# Fitting a minibinder to a bacterial lysozyme inhibitor

An exposed protein surface poses a chemical problem: a binder must cover its nonpolar patches while replacing the water around nearby charges. This site, on the membrane-bound lysozyme inhibitor of C-type lysozyme from Yersinia enterocolitica, mixed aromatic and charged residues across strands and loops.

Target sequence: CSLVQPKNETLHYQCGGTKLTVMQDNKQDKVSLVLDGKQLTLPQVRAASGAKYSDNHYTFWSKGNTAFVERDEKVIINDCRLLTTPNDSILQGEDR

Starting 78-residue minibinder: MSLMAKEVLELAEYGSYFYEKELIRRLRRYARRFKAKGSSLYIRIGKAIEKFIKALKSQDAMAERNAMKELKKLLKQA

Predicted complex (target, then binder):
Amino acid sequence: CSLVQPKNETLHYQCGGTKLTVMQDNKQDKVSLVLDGKQLTLPQVRAASGAKYSDNHYTFWSKGNTAFVERDEKVIINDCRLLTTPNDSILQGEDR
Amino acid sequence: MSLMAKEVLELAEYGSYFYEKELIRRLRRYARRFKAKGSSLYIRIGKAIEKFIKALKSQDAMAERNAMKELKKLLKQA
């Protein structure tokens, strides 16, 4: 698409039995996601490693292909794994 | 909270603009310094720093978060 210039990147995670879609805005250093029926936009904050995005209530923290979500310092979505990985991750789970 | 504990908290929470290798080197030095103090609390802090270093080297966001919470709880007592 000729409009690929937008810096938004959509990331799909599998978090146990739940899927999480995260829209990453690399130009504004923010992520957007829908939780509890609400669209949230979380600005990036510093962390020792990984990419951490937080407001006063929610935190999305990713590192490699893993991520989780907190609300008010309580983990509400855990064990997220990025689904846009090439077939290598699926192949590692099959007949290898 | 002691100056050493505040310095470790800053490194663990924010990374303080160091590359990963330098951050780990500084954290490892603090772990040794805490263990050398010899008390039960300070040995536990040193071990918690080492666990946090292991989490930093991992690709596991939850491991880093959990190690940070444990370390922070102990540092507040120092």

All structures and binding effects described here were computed, not measured. Each candidate made substitutions in the incumbent, the best binder so far.

## Candidate 1

Changing tyrosine 14 to aspartate, glutamine 59 to tyrosine, aspartate 60 to histidine and glutamate 64 to isoleucine had a strongly negative predicted effect. No reliable pose emerged. Binder Tyr14 had rested against target Arg46, while binder Glu64 had hydrogen-bonded to target Ser49 and paired with target Lys63. Isoleucine could make neither polar interaction, although any of the four substitutions might have contributed.

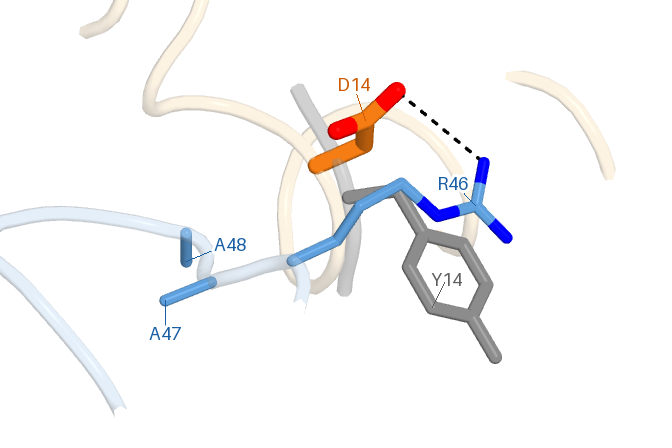
Tyrosine 14 to aspartate near target Arg46, with the old side chain gray, the new orange and the target blue. Throughout, dashed lines are the polar contacts of just the one model drawn; a bond that most other predictions lack is treated as absent in the text.

## Candidate 2

For glutamate 20 to methionine with aspartate 60 to serine, the predicted effect was positive. Binder position 20 began to brush target Ala48 and Ser49. Binder Ala61 gained packing against target Trp61 but lost a backbone hydrogen bond to target Thr66. Shedding two charges may have eased burial, and both substitutions were carried forward.

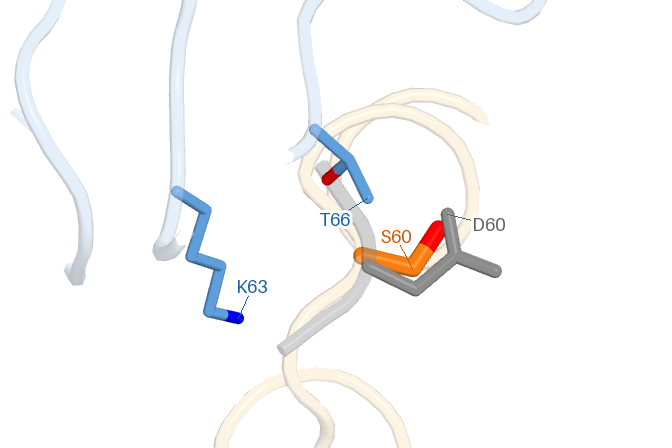
Aspartate 60 to serine near target Lys63 and Thr66.

## Candidate 3

Tyrosine 17 to aspartate, glutamine 59 to histidine, methionine 62 to isoleucine and arginine 65 to valine together had a large negative predicted effect. The binder's placement became uncertain. Among several possible causes, valine could not replace binder Arg65, which had lain across target Trp61 and Phe68 and formed a salt bridge with target Glu70.

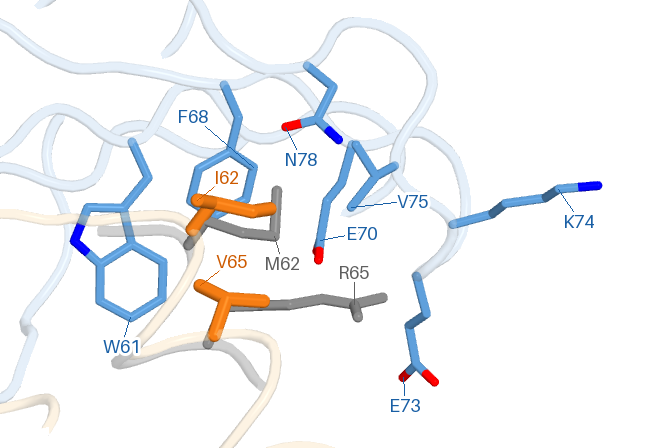
Arginine 65 to valine and methionine 62 to isoleucine near target Trp61, Phe68 and Glu70.

## Candidate 4

The predicted effect of methionine 62 to leucine with lysine 69 to arginine was roughly neutral, so the incumbent stayed. Binder Arg69 gained a salt bridge with target Glu73. Possibly offsetting this, binder Leu62 missed target Val75, and the backbone at binder Leu56 and Ser58 released target Lys63.

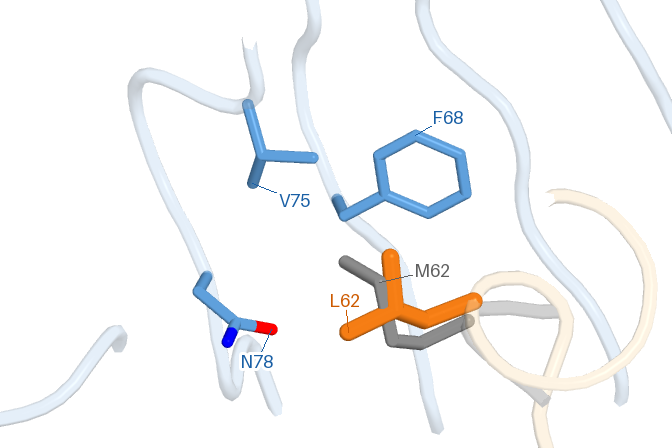
Methionine 62 to leucine near target Phe68 and Val75.

## Candidate 5

Glutamine 59 to leucine came with methionine 62 to valine, and the predicted effect was sharply negative. No dependable complex resulted. Shorter valine may have covered target Phe68 and Val75 poorly. Binder Gln59 had bonded to target Thr66 through its backbone, leaving its side chain's role unclear.

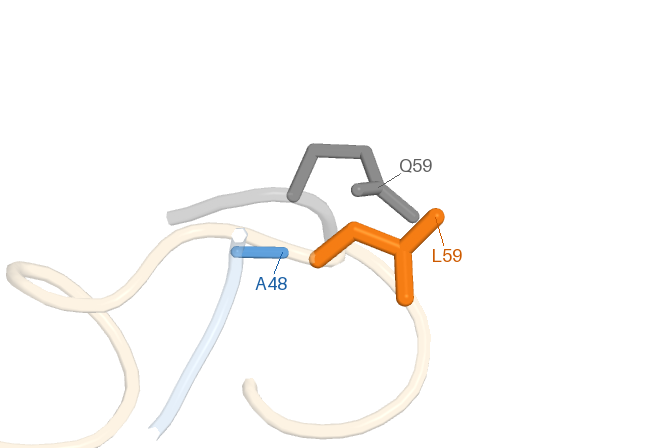
Glutamine 59 to leucine with target Ala48, the old binder overlaid on the new pose.

## Candidate 6

Pairing glutamate 13 to tryptophan with serine 58 to glutamate gave a strongly negative predicted effect. The binder found no convincing position. Tryptophan may have crowded the target's Arg46 loop, or glutamate may have disturbed the binder loop whose backbone held target Lys63.

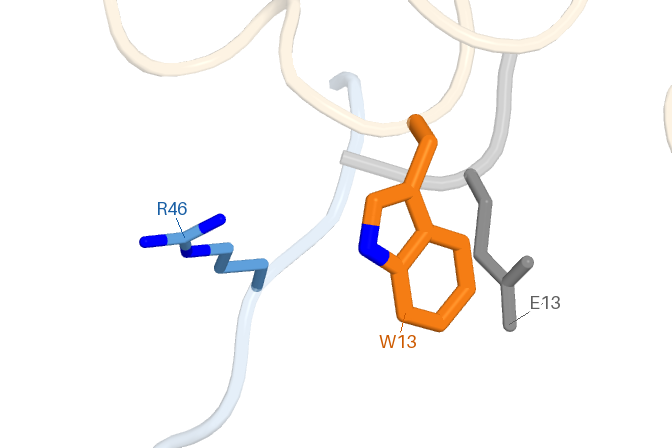
Glutamate 13 to tryptophan near target Arg46.

## Candidate 7

With phenylalanine 52 to methionine and lysine 69 to asparagine, the predicted effect was heavily negative. Binder Phe52 had packed against target Ala48, and binder Lys69 had grazed target Glu73. Losing a rigid ring or a complementary charge could explain why no clear pose remained.

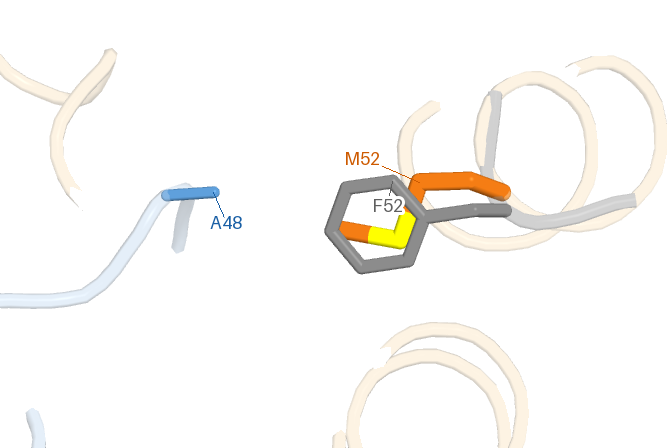
Phenylalanine 52 to methionine near target Ala48.

## Candidate 8

Glycine 15 to methionine plus leucine 23 to methionine produced a large negative predicted effect. Both original binder residues had only skimmed target Ala48, so contacts did little to explain the uncertain pose. The binder loop perhaps needed glycine's backbone freedom.

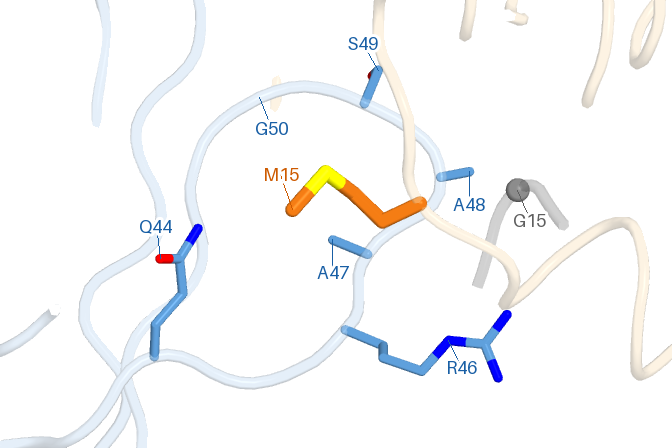
Glycine 15 to methionine with target Arg46 and Ala48, the old binder overlaid on the new pose.

## Candidate 9

Lysine 21 to serine and glutamine 59 to aspartate had a slightly positive predicted effect, and both entered the incumbent. Binder Asp59 kept the backbone bond to target Thr66, while binder position 21 still lacked steady contact. The contacts left this small gain unexplained.

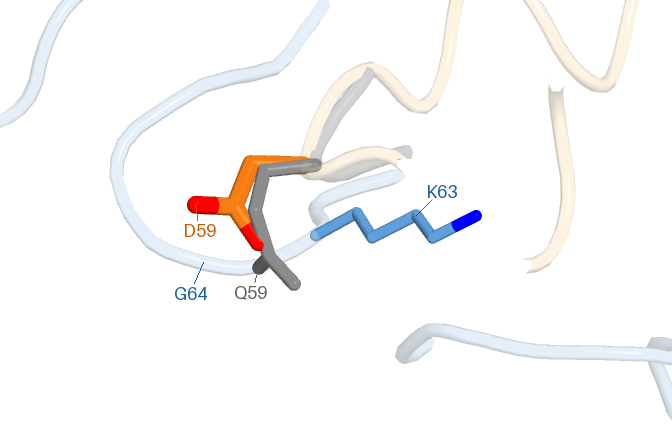
Glutamine 59 to aspartate near target Lys63 and Gly64.

## Candidate 10

When serine 16 to aspartate accompanied methionine 62 to leucine, the predicted effect was negative. Binder Leu62 preserved methionine's contacts. Binder Asp16 formed a salt bridge with target Arg46, but binder Tyr14 lost its backbone bond to that residue, possibly a poor exchange.

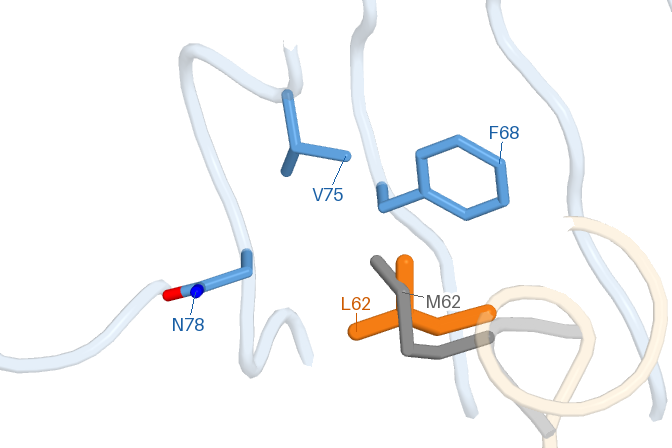
Methionine 62 to leucine beside target Phe68 and Val75.

## Candidate 11

The predicted effect of methionine 62 to serine with arginine 65 to valine was strongly negative. The binder could not be placed reliably. Shortening both side chains probably uncovered target Phe68 and removed the charge partner of target Glu70.

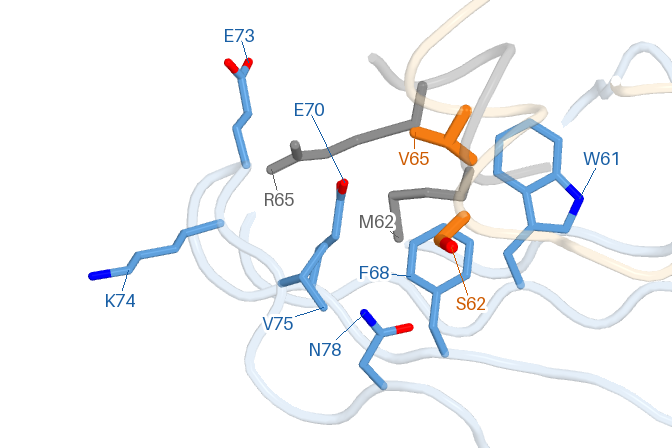
Arginine 65 to valine and methionine 62 to serine near target Trp61, Phe68 and Glu70.

## Candidate 12

This candidate combined phenylalanine 18 to serine, glutamate 50 to aspartate, methionine 62 to leucine and lysine 69 to arginine. The predicted effect was positive, and all four were retained. Binder Arg69 paired with target Glu73, binder Leu62 covered target Phe68 and Val75, and binder Arg65 also reached that valine.

Binder positions 18 and 50 made no steady target contact. Because the other two substitutions had been neutral in candidate 4, the gain may have depended on these noncontacting positions or on the updated incumbent.

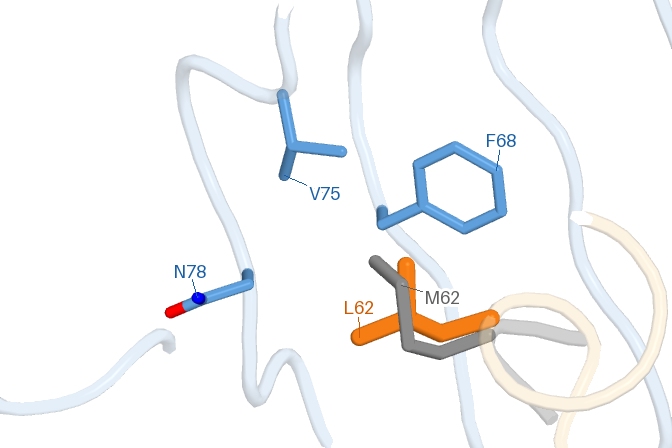
Methionine 62 to leucine with target Phe68, Val75 and Asn78.

## Candidate 13

Methionine 4 to leucine with alanine 61 to proline had a negative predicted effect. Binder position 4 stayed off the interface, and Pro61 added contact with target Lys63. Despite new hydrogen bonds, binder Met20, Leu23 and Phe52 lost their packing around target Ala48 and Ser49, suggesting a costly shift.

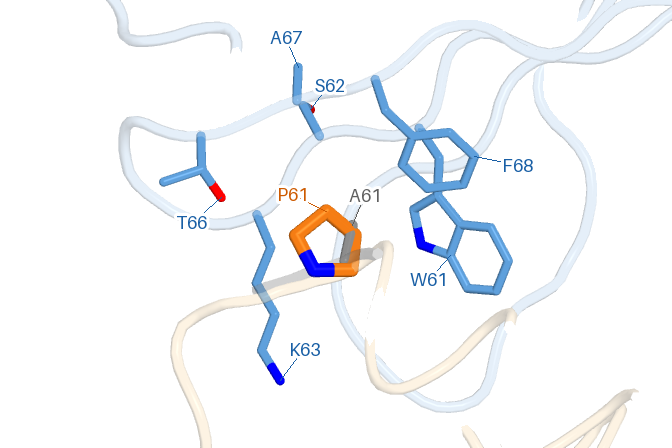
Alanine 61 to proline near target Trp61, Lys63 and Phe68.

## Candidate 14

For methionine 20 to threonine, leucine 56 to threonine, alanine 61 to tyrosine and glutamate 64 to histidine, the predicted effect was severely negative. No trustworthy arrangement appeared. Tyrosine may have overfilled alanine's space against target Trp61, Ser62 and Phe68, while histidine removed the acidic partner of target Lys63.

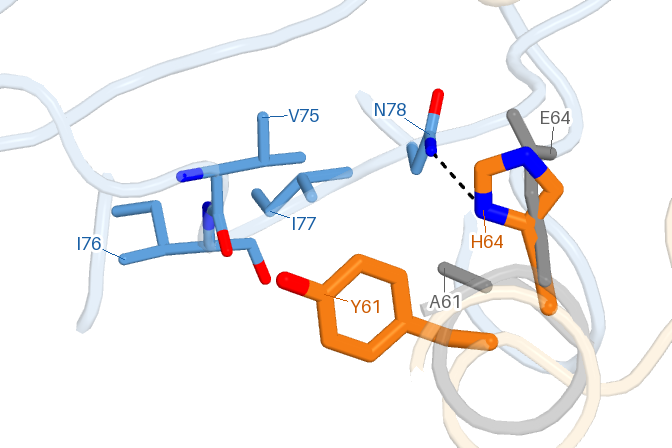
Alanine 61 to tyrosine and glutamate 64 to histidine with target Val75 through Asn78, the old binder overlaid on the new pose.

## Candidate 15

Changing alanine 55 to lysine and leucine 62 to valine gave a negative predicted effect. Binder Lys55 kept the backbone bond to target Lys63. Binder Val62 touched target Phe68 but seemed too short for target Val75, and binder Leu23 and Phe52 stopped packing against target Ala48.

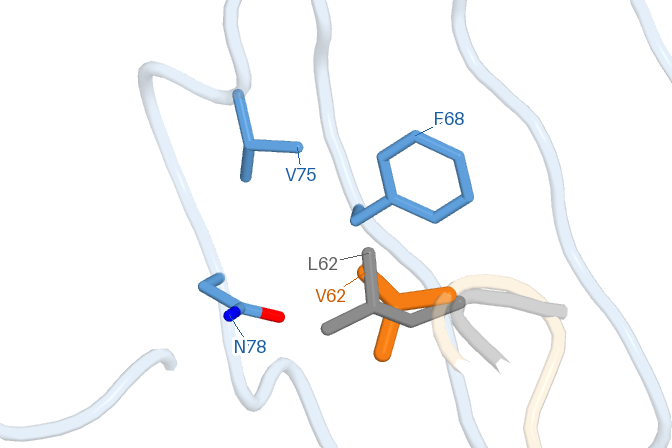
Leucine 62 to valine near target Phe68 and Val75.

## Candidate 16

Alanine 12 to isoleucine joined serine 16 to tryptophan, with a strongly negative predicted effect. The binder's first helix gained backbone bonds to target Arg46, but binder Tyr14 lost its packing there, as did binder Leu23 and Phe52 at target Ala48. Added bulk may have rearranged this edge.

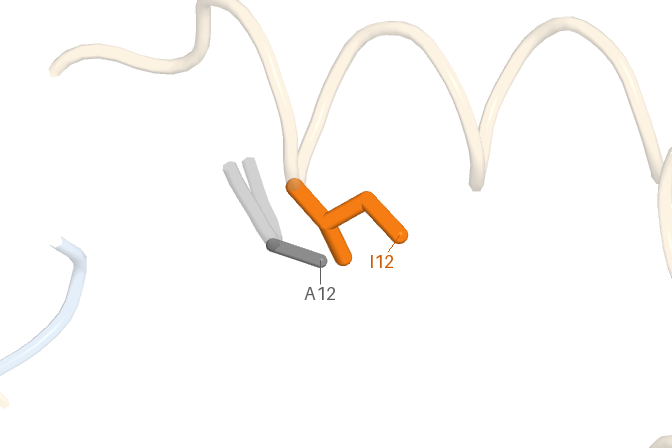
Alanine 12 to isoleucine, with no target residue close enough to draw.

## Candidate 17

With serine 60 to aspartate and arginine 65 to lysine, the predicted effect was sharply negative. Binder Lys65 retained the salt bridge with target Glu70 but lost contact with target Val75 and the hydrogen bond to target Glu73's backbone. Binder Glu64 also lost its bond to target Ser49's backbone. Arginine's broad guanidinium group may have mattered beyond its charge, although restoring binder Asp60 could also have hurt.

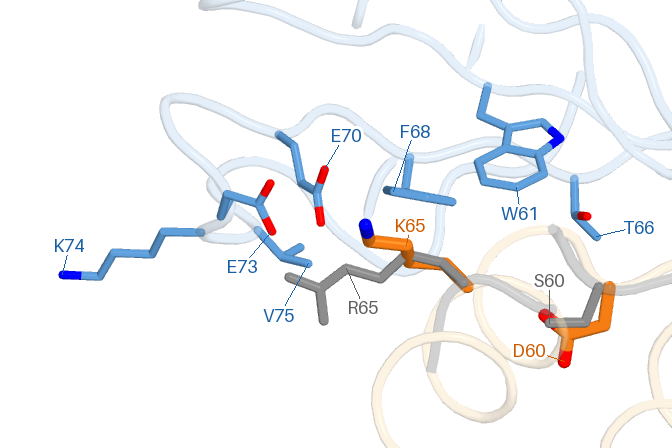
Arginine 65 to lysine and serine 60 to aspartate near target Thr66, Phe68 and Glu70.

## Candidate 18

Tyrosine 17 to glycine with methionine 20 to tyrosine had a negligible predicted effect, leaving the incumbent in place. Contacts with target Arg46, Ala48 and Ser49 thinned, and it was unclear why this cost so little.

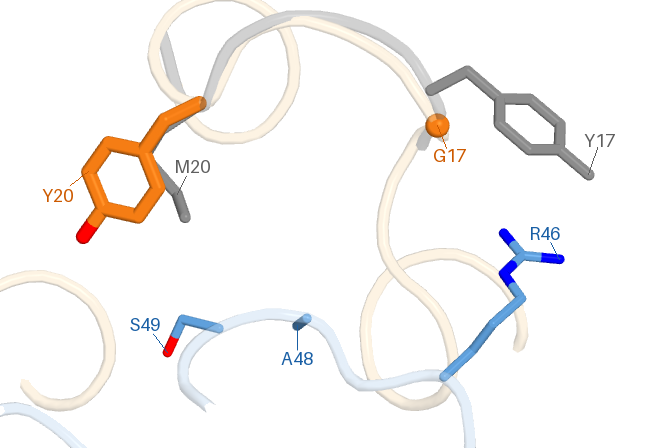
Methionine 20 to tyrosine and tyrosine 17 to glycine near target Arg46, Ala48 and Ser49.

## What the predictions favored

Candidate 12 was the best overall, predicted to be far better than the start, with moderate confidence in its interface.

Final sequence: MSLMAKEVLELAEYGSYSYMSELIRRLRRYARRFKAKGSSLYIRIGKAIDKFIKALKSDSALAERNAMRELKKLLKQA

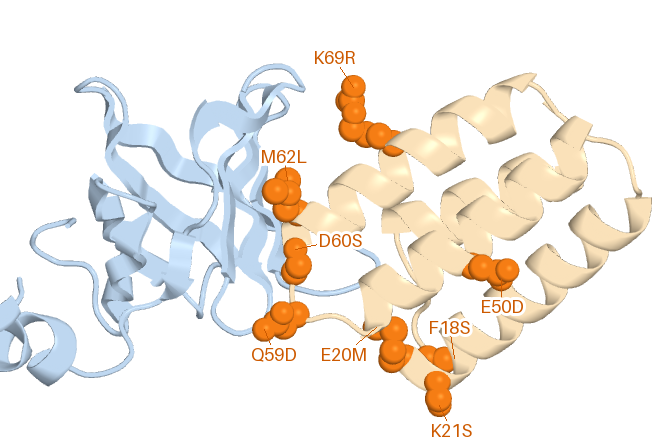
The final complex, with the target pale blue, the binder pale orange and substituted side chains as orange spheres.

On the binder's fourth helix, the predictions favored small Ala61 against target Trp61 and Phe68, and leucine or methionine at position 62 to reach target Val75. Around them, binder Glu64, Arg65 and Arg69 complemented target Lys63, Glu70 and Glu73, respectively. The preceding binder backbone held target Lys63 and Thr66, beside an uncharged binder Ser60. At the target loop, nonpolar binder Leu23, Phe52 and Leu56 covered target Ala48, while binder Tyr14 and Gly15 engaged target Arg46.

The predictions disfavored designs that shortened binder residues 62 or 65, removed the acid at 64, or added bulk at 61 or around the end of the first helix. Extra polar contacts did not guarantee a gain. Because substitutions always came in groups, each single-position preference remained an inference.